Mutating a nanobody against Alba

The target is Alba, a DNA/RNA-binding protein from Nitrososphaeria. The site lies mainly on two helices, one largely hydrophobic and the other rich in charged residues, with neighbouring loops and a strand. The binder is a 124-residue nanobody that approaches through its three variable loops, CDR1 to CDR3. All structures and binding effects here are computed, not measured, and may be mistaken.

Target sequence: MPKKNSNYNAPDDPEESKPEAPAQATPPAEKAPQEAKTERRFPPNHIYVGKKPIMSYAMSALIQLTQSEKIIIKARGMAISRAVDVAEIVTKRLGNNAFAVKDIRIDTELVGSGEESRNVSTIEIVVGKK

Starting nanobody: QVQLQESGGGLVQAGGSLRLSCAASGRTSSIVSIGWFRQAPGKEREFVATVIRIVGRIVYADFVKGRFTLSRDNAKNMVYLQMNSLKPEDTAVYYCGAIDINSDSLSYNDADYWGQGTQVTVSS

Modelled complex:
């Protein structure tokens, strides 16, 4: 839902609507161990942080780490701080020495189209087994 | 709404063992972690051990050093803490704590639901 000019558009701001997906429903069955499938909107070992609860993303990350040696937590714009929170939960609160941040990359990405496009900051946080 | 009830505390001599139990009831489907915390007089509550339910990962605080073992019985919504080789510094109120999927806290020592606590006293 990239918004130009932060106009969230409709008065019926869906605000991602209802939080649904508790952790148990979070992981679509992904197949990082057999191989990264690309038929999804996002690669299986990438966690794209949006507006769901931070703990929900952390649960997805922990599930992916049972199937992959590493994952990438990604976000852009104002979600960047939330991506950092997810990485901290996974490596500190819930990981307790099993996982570590391996790399952090920052960049700029063009979002939107035409004259409405904007450059936004991005982050990729690589988390892996120690 | 989740209710947690601890049991199993008591007085034991150093070197002894106790087994604590935590019964979880209510709407537990949103709970991602259930575990144990403790608070000694005059100190802050500290994490002891937890199980992350969806992946079955058990996490222990460093001071445990293999002396405590966490286990669970999913059919009964029970989590247990077997405490062996107890030392006087293990004396504390032990709390069961549960983390909700909607938690925003980053703190090791935080949970969304707490039990009433059970006293463990280890005499020298």
């Amino acid at each position: 839902m990239p918004k130009k000019n932060s106009n969230y558009n409709a008065p019926d701001d869906p605000e991602e609507s209802k939080p649904e997906a508790p952790a148990q429903a979070t992981p679509p069955a992904e197949k990082a161990p057999q191989e990264a499938k690309t038929e999804r909107r996002f690669p299986p070992n990438h966690i794209y942080v949006g507006k769901k609860p931070i703990m929900s993303y952390a649960m997805s990350a922990l599930i992916q780490l049972t199937q992959s040696e590493k994952i990438i937590i990604k976000a852009r714009g104002m979600a960047i701080s939330r991506a950092v929170d997810v990485a901290e939960i996974v490596t500190k609160r819930l990981g307790n020495n099993a996982f570590a941040v391996k790399d952090i990359r920052i960049d700029t990405e063009l979002v939107g189209s035409g004259e409405e496009s904007r450059n936004v900051s991005t982050i990729e946080i690589v988390v892996g087994k120690k | 709404q989740v209710q947690l009830q601890e049991s199993g505390g008591g007085l034991v001599q150093a070197g002894g063992s106790l087994r604590l139990s935590c019964a979880a009831s209510g709407r537990t489907s949103s709970i991602v972690s259930i575990g144990w915390f403790r608070q000694a007089p005059g100190k802050e509550r500290e994490f002891v051990a937890t199980v992350i339910r969806i992946v079955g990962r058990i996490v222990y605080a460093d001071f445990v050093k293999g002396r405590f073992t966490l286990s669970r019985d999913n059919a009964k919504n029970m989590v247990y803490l077997q405490m062996n080789s107890l030392k006087p510094e293990d004396t504390a109120v032990y709390y069961c704590g549960a983390i909700d999927i909607n938690s925003d806290s980053l703190s090791y020592n935080d949970a969304d639901y707490w039990g009433q606590g059970t006293q463990v006293t280890v005499s020298s």

Residues are numbered sequentially along each chain, not by an antibody scheme. Mutations are always in the nanobody, and each candidate is made from and compared with the best design so far, initially the starting sequence.

1. Would glycine in place of Ser103 help or hurt the interaction with the target? Prediction: Hurt, badly. This CDR3 serine rests against the target's Met55, and the candidate has no reliable pose. Glycine removes the side chain and adds flexibility, which may unsettle the loop.

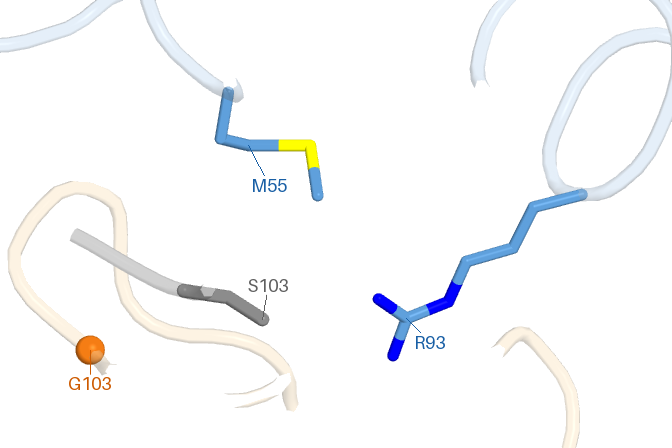
Glycine in place of Ser103, overlaid on the earlier pose, with the old residue gray, the new orange, and target Met55 and Arg93 blue. Here and below, any dashes link polar atoms that lie close in one sampled model; some don't hold up in repeat predictions, and the text doesn't count them.

2. Consider arginine in place of Ser103 and glutamine in place of Leu106. Do they raise, lower, or preserve binding? Prediction: They lower it sharply. In CDR3, Ser103 meets the target's Met55, and Leu106 its Asp85 and Ile89. The candidate cannot be placed confidently. Arginine may be too bulky or glutamine too polar, but their effects cannot be separated.

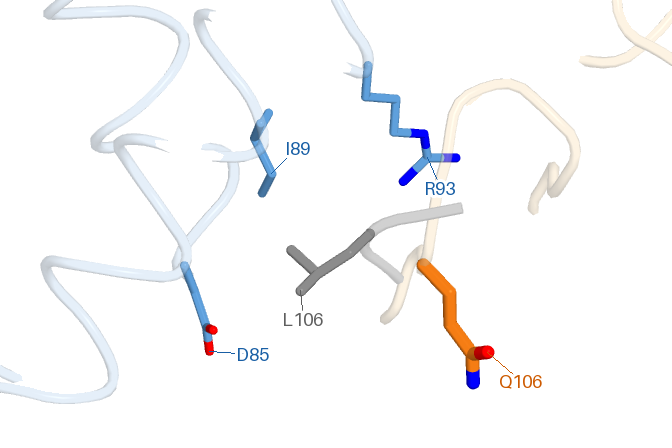
Glutamine in place of Leu106, overlaid on the earlier pose, with target Asp85, Ile89 and Arg93.

3. Comment on whether histidine in place of Ile101 and tyrosine in place of Ser107 favour or disfavour binding. Prediction: They strongly disfavour it. In CDR3, Ile101 lies against the target's Ser56, while the Ser107 backbone hydrogen-bonds to its Arg93. No dependable pose emerges, perhaps because one or both rings crowd the loop.

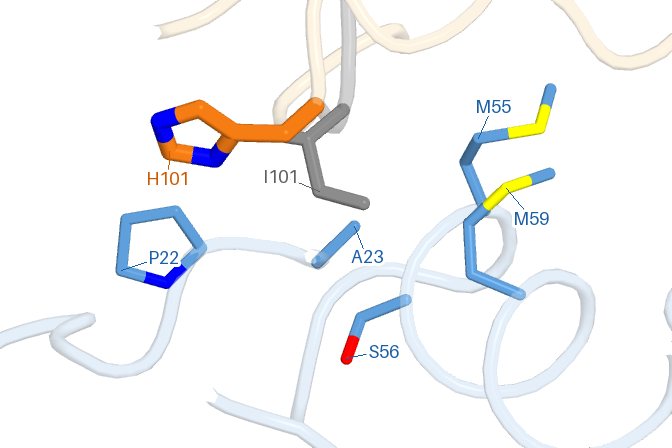
Histidine in place of Ile101, overlaid on the earlier pose, with target Met55, Ser56 and Met59.

4. Would alanine in place of Val55 and glycine in place of Asp100 help or hurt? Prediction: Hurt, considerably. Val55 in CDR2 covers the target's Leu62 and Ile63, whereas Asp100 in CDR3 only grazes its Met55. The new pose is uncertain. Less hydrophobic cover or a floppier CDR3 could be responsible.

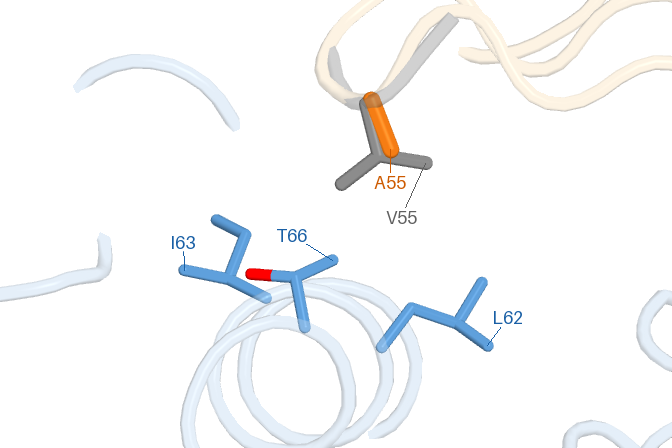
Alanine in place of Val55, overlaid on the earlier pose, with target Leu62, Ile63 and Thr66.

5. Consider asparagine in place of Ile101 and glutamate in place of Ser107. Do they raise, lower, or preserve binding? Prediction: They lower it greatly. The original residues contact the target's Ser56 and Arg93, respectively, and the candidate finds no convincing pose. Glutamate might seem a natural partner for arginine, but position 107 bonds through its backbone, which needs no charged side chain. Either mutation could be at fault.

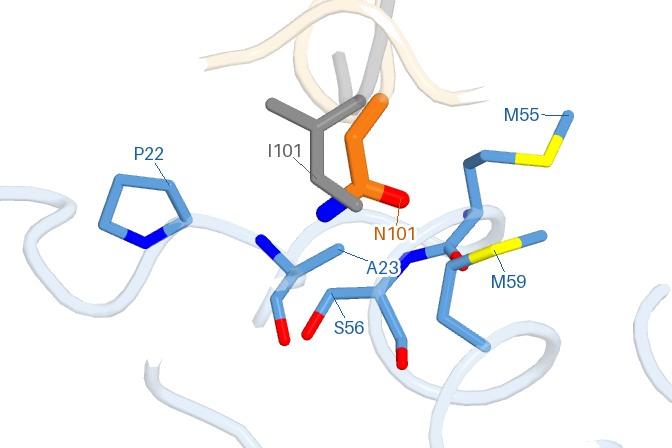
Asparagine in place of Ile101, overlaid on the earlier pose, with target Met55, Ser56 and Met59.

6. Comment on whether phenylalanine in place of Val32 and valine in place of Ser105 favour or disfavour binding. Prediction: They disfavour it heavily. Val32 in CDR1 nestles against the target's Met55 and Met59, and the Ser105 backbone in CDR3 bonds to its Arg93. Both replacements are bulkier and may not fit, though no trustworthy pose is available to show this.

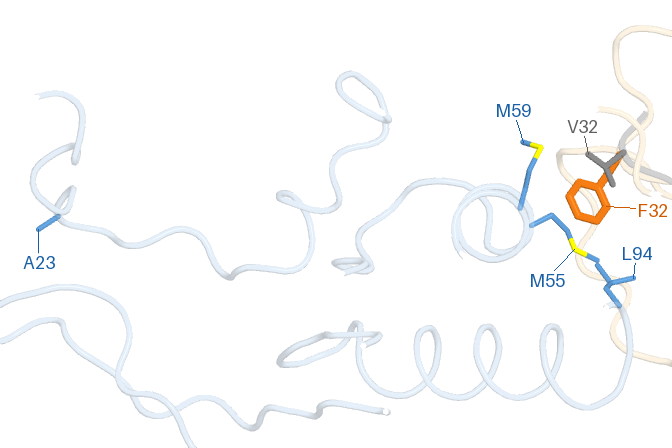
Phenylalanine in place of Val32, with target Met55, Met59 and Leu94.

7. Would phenylalanine in place of Ile101 help or hurt? Prediction: Hurt, by a wide margin. The ring keeps the contact with the target's Ser56 and reaches its Pro53. The nanobody shifts, and its Arg57 gains a hydrogen bond to the backbone of target Gly95. These additions do not explain the loss, but the shift suggests that the ring suits the original arrangement poorly.

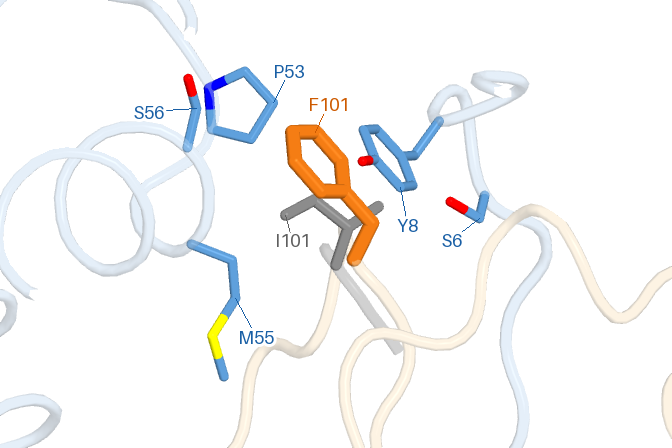
Phenylalanine in place of Ile101, with the old binder overlaid on the new pose, near target Pro53, Met55 and Ser56.

8. Consider valine in place of Ile52 and arginine in place of Tyr108. Do they raise, lower, or preserve binding? Prediction: They raise it. In CDR2, Val52 retains the target's Met59 and Leu94 but gives up Leu62. In CDR3, Arg108 stops leaning on the target's Lys92, yet still bonds to its backbone, touches Arg93, and adds a hydrogen bond to Asn96. Arginine's reach may help, though neither mutation is tested alone. Both are carried forward.

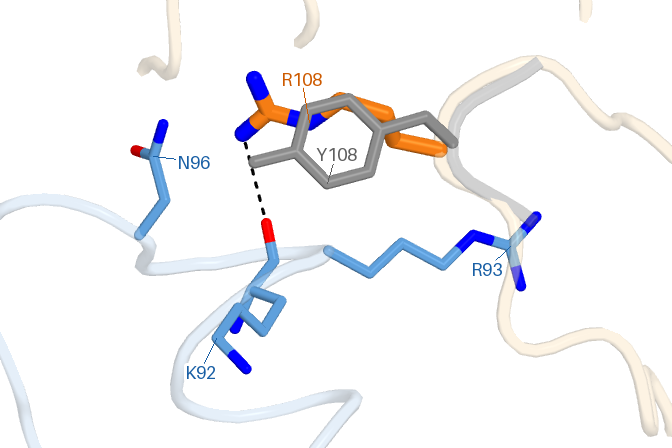
Arginine in place of Tyr108, with the old binder overlaid on the new pose, near target Lys92, Arg93 and Asn96.

9. Comment on whether leucine in place of Ile101 and proline in place of Leu106 favour or disfavour binding. Prediction: They strongly disfavour it. Ile101 here touches the target's Met55 and Ser56, and Leu106 its Asp85 and Ile89. The candidate's placement is unreliable. Leucine branches differently and proline restricts the backbone, so either might distort CDR3.

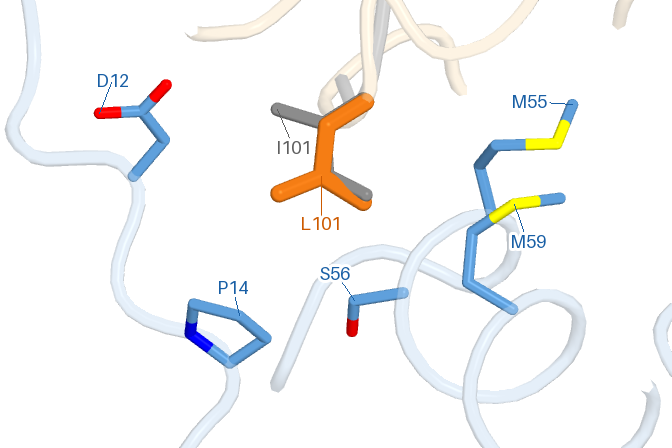
Leucine in place of Ile101, overlaid on the earlier pose, with target Met55, Ser56 and Met59.

10. Would phenylalanine in place of Arg57 help or hurt? Prediction: Help. The CDR2 arginine lies against the target's Phe99, whereas the ring also reaches Leu62, Thr66, Gly95 and Asn96. It probably fills this partly hydrophobic patch better than a flexible, charged chain. The nanobody's Ile99 and Ser103 lose contacts with target Arg93, but the gain stands and the mutation is kept.

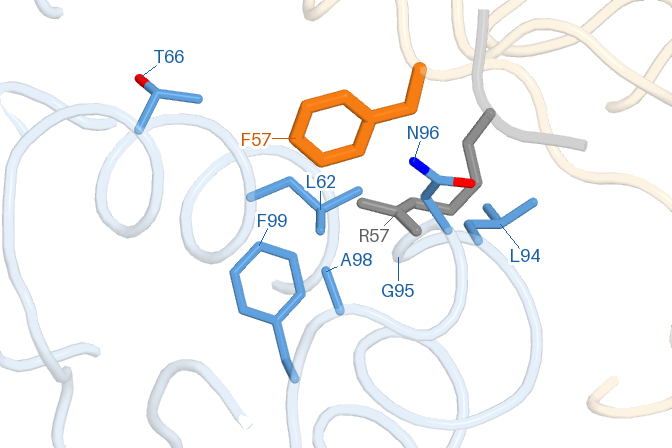
Phenylalanine in place of Arg57, with target Leu62, Thr66, Gly95, Asn96 and Phe99.

11. Consider valine in place of Leu106. Does it raise, lower, or preserve binding? Prediction: It raises it. Valine stays against the target's Asp85 and lets go of Ile89, while the nanobody's Asn102 and Ser103 gain contacts with target Pro53 and Met55. A shorter hydrophobic side chain may let CDR3 settle more closely. This candidate becomes the best design so far.

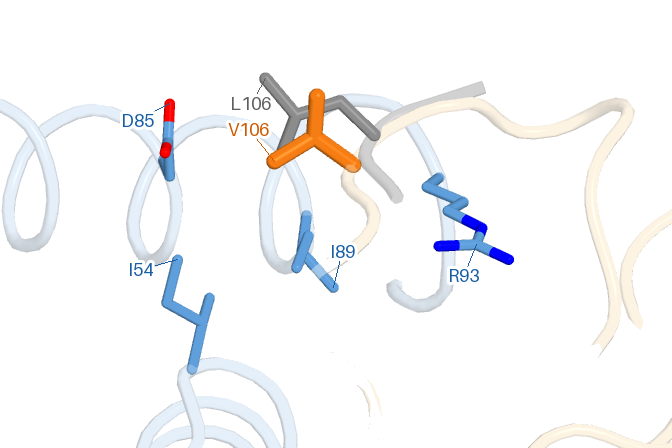
Valine in place of Leu106, with target Asp85, Ile89 and Arg93.

12. Comment on whether leucine in place of Ile54 favours or disfavours binding. Prediction: It does neither. The CDR2 isoleucine sits against the target's Ile63, which leucine only brushes. That contact apparently contributes little, and Ile54 stays.

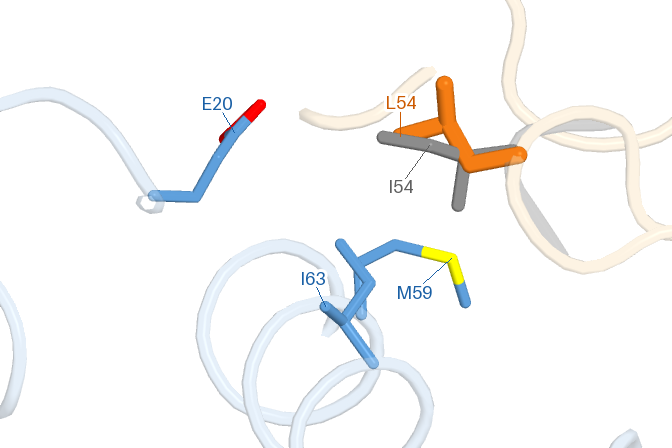
Leucine in place of Ile54, with target Met59 and Ile63.

13. Would alanine in place of Ile101 and arginine in place of Asn102 help or hurt? Prediction: Hurt. Ala101 keeps the backbone pairing with the target's Ser56 and adds another hydrogen bond to it, but loses isoleucine's packing. Arg102 scarcely reaches the target's Pro53, which asparagine rests on. Looser packing along this part of CDR3 is a plausible cause.

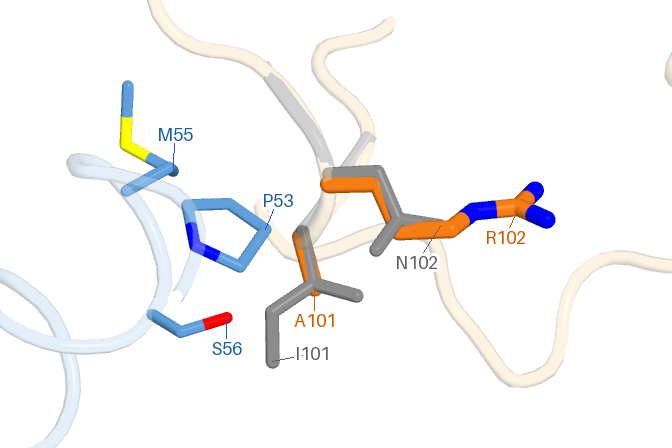
Alanine in place of Ile101 and arginine in place of Asn102, with target Pro53, Met55 and Ser56.

14. Consider isoleucine in place of both Val52 and Val59. Does it raise, lower, or preserve binding? Prediction: It lowers it. These CDR2 positions keep their target partners, Met59 and Leu94 for the first and Leu94 and Asn96 for the second. However, the nanobody's Arg108 loses its hydrogen bond to the backbone of target Lys92. The added bulk may nudge the interface, though neither position can be singled out.

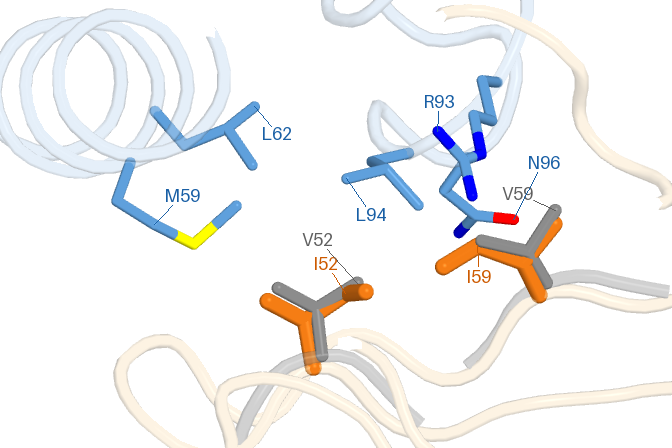
Isoleucine in place of Val52 and Val59, with target Met59, Leu94 and Asn96.

15. Comment on whether leucine in place of Ile54 and glutamine in place of Ile99 favour or disfavour binding. Prediction: They disfavour it. Leu54 drifts from the target's Ile63, and position 99 in CDR3 trades packing on target Met55 for a hydrogen bond to Arg93. The pose moves, separating the nanobody's Ser103 from Met55 and breaking its Asp110 backbone bond to Arg93. Since Leu54 alone is neutral, the polar glutamine is the likelier cause.

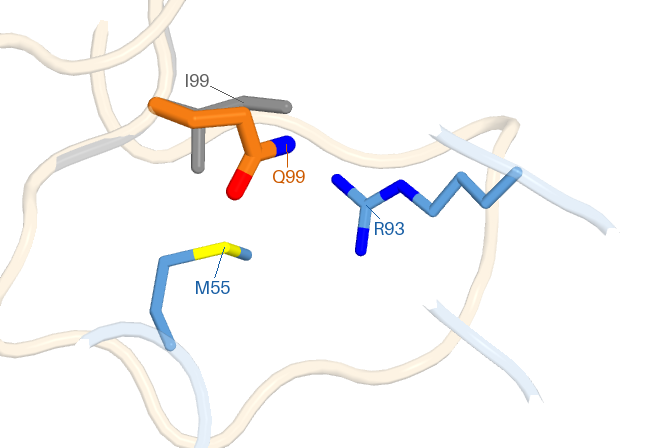
Glutamine in place of Ile99, with target Met55 and Arg93.

16. Would leucine in place of Ile99 and arginine in place of Asn102 help or hurt? Prediction: Neither, really. Leu99 maintains the hydrophobic contact with the target's Met55 and also touches Arg93, while Arg102, like asparagine, rests on its Pro53. This tolerance of arginine suggests, without proving, that alanine is the main problem in candidate 13. Neither mutation is kept.

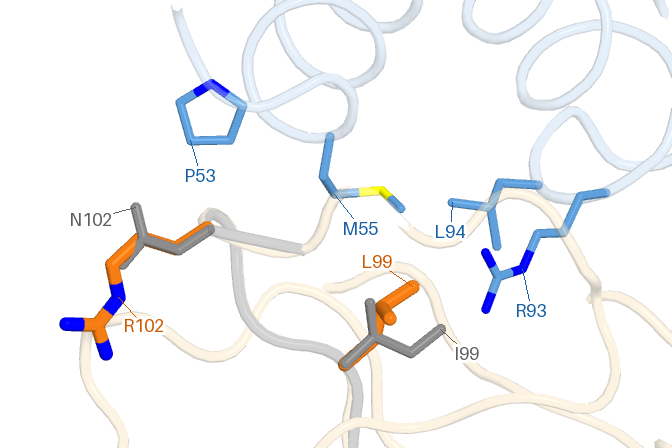
Leucine in place of Ile99 and arginine in place of Asn102, with target Pro53, Met55 and Arg93.

17. Consider asparagine in place of Asp104. Does it raise, lower, or preserve binding? Prediction: It preserves it. This CDR3 position loses its salt bridge with the target's Arg82 and moves its packing from target Ile54 to Pro53, but still hydrogen-bonds to the Ile54 backbone. The charge seems dispensable when that bond survives. Asp104 stays.

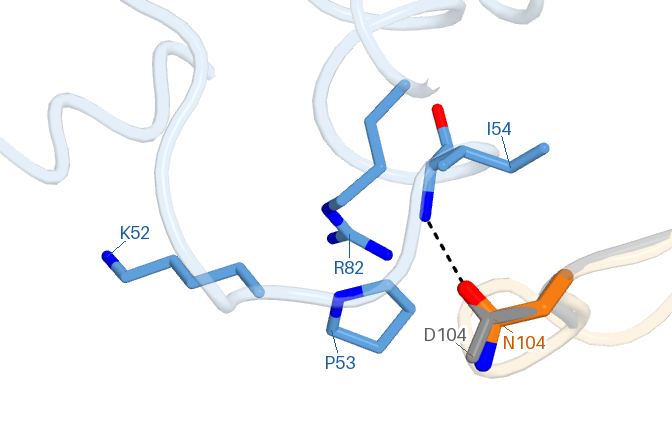
Asparagine in place of Asp104, with target Pro53, Ile54 and Arg82.

The best design overall is candidate 11, carrying Val52, Phe57, Val106 and Arg108. It is predicted to bind far better than the starting nanobody, with a confidently modelled interface.

Final nanobody: QVQLQESGGGLVQAGGSLRLSCAASGRTSSIVSIGWFRQAPGKEREFVATVVRIVGFIVYADFVKGRFTLSRDNAKNMVYLQMNSLKPEDTAVYYCGAIDINSDSVSRNDADYWGQGTQVTVSS

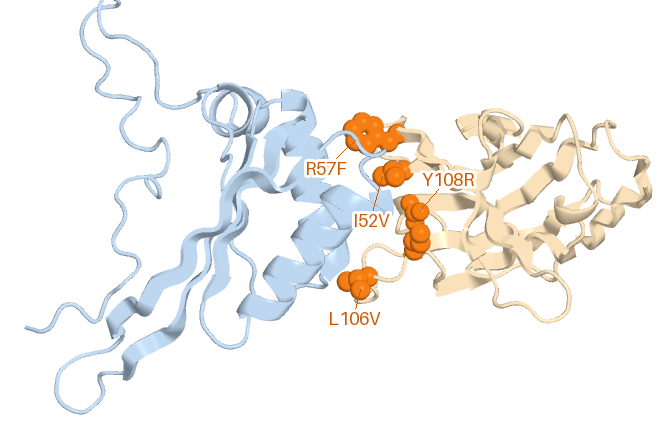
The final complex, with the target pale blue, the nanobody pale orange, and side chains that differ from the start as orange spheres.

Against Alba, the predictions favour close-fitting hydrophobic side chains over the target's Met55, Met59, Leu62, Ile63 and Leu94. The nanobody supplies valines at 32, 52, 55 and 59, and isoleucine at 99, where leucine appears tolerated. An aromatic ring suits position 57, beside target Phe99, and the compact valine suits position 106, beside target Asp85.

The modelled CDR3 depends heavily on backbone hydrogen bonds, from Ile101 and Ser103 to the target's Ser56 and Met55, and from Ser105, Ser107 and Asp110 to its Arg93. Arg108 and Asp104 add bonds to the target's backbone at Lys92 and Ile54. Nanobody positions 54, 102 and 104 accept the alternatives tried, at least in some combinations.

The predictions argue against replacing the nanobody's Ile101 or Ser103, each of which fares poorly even as a single mutation. On the weaker evidence of paired mutations, they also discourage extra bulk at 32, 52, 59, 105 and 107, trimming Val55 or Asp100, glutamine at 99, and glutamine or proline at 106.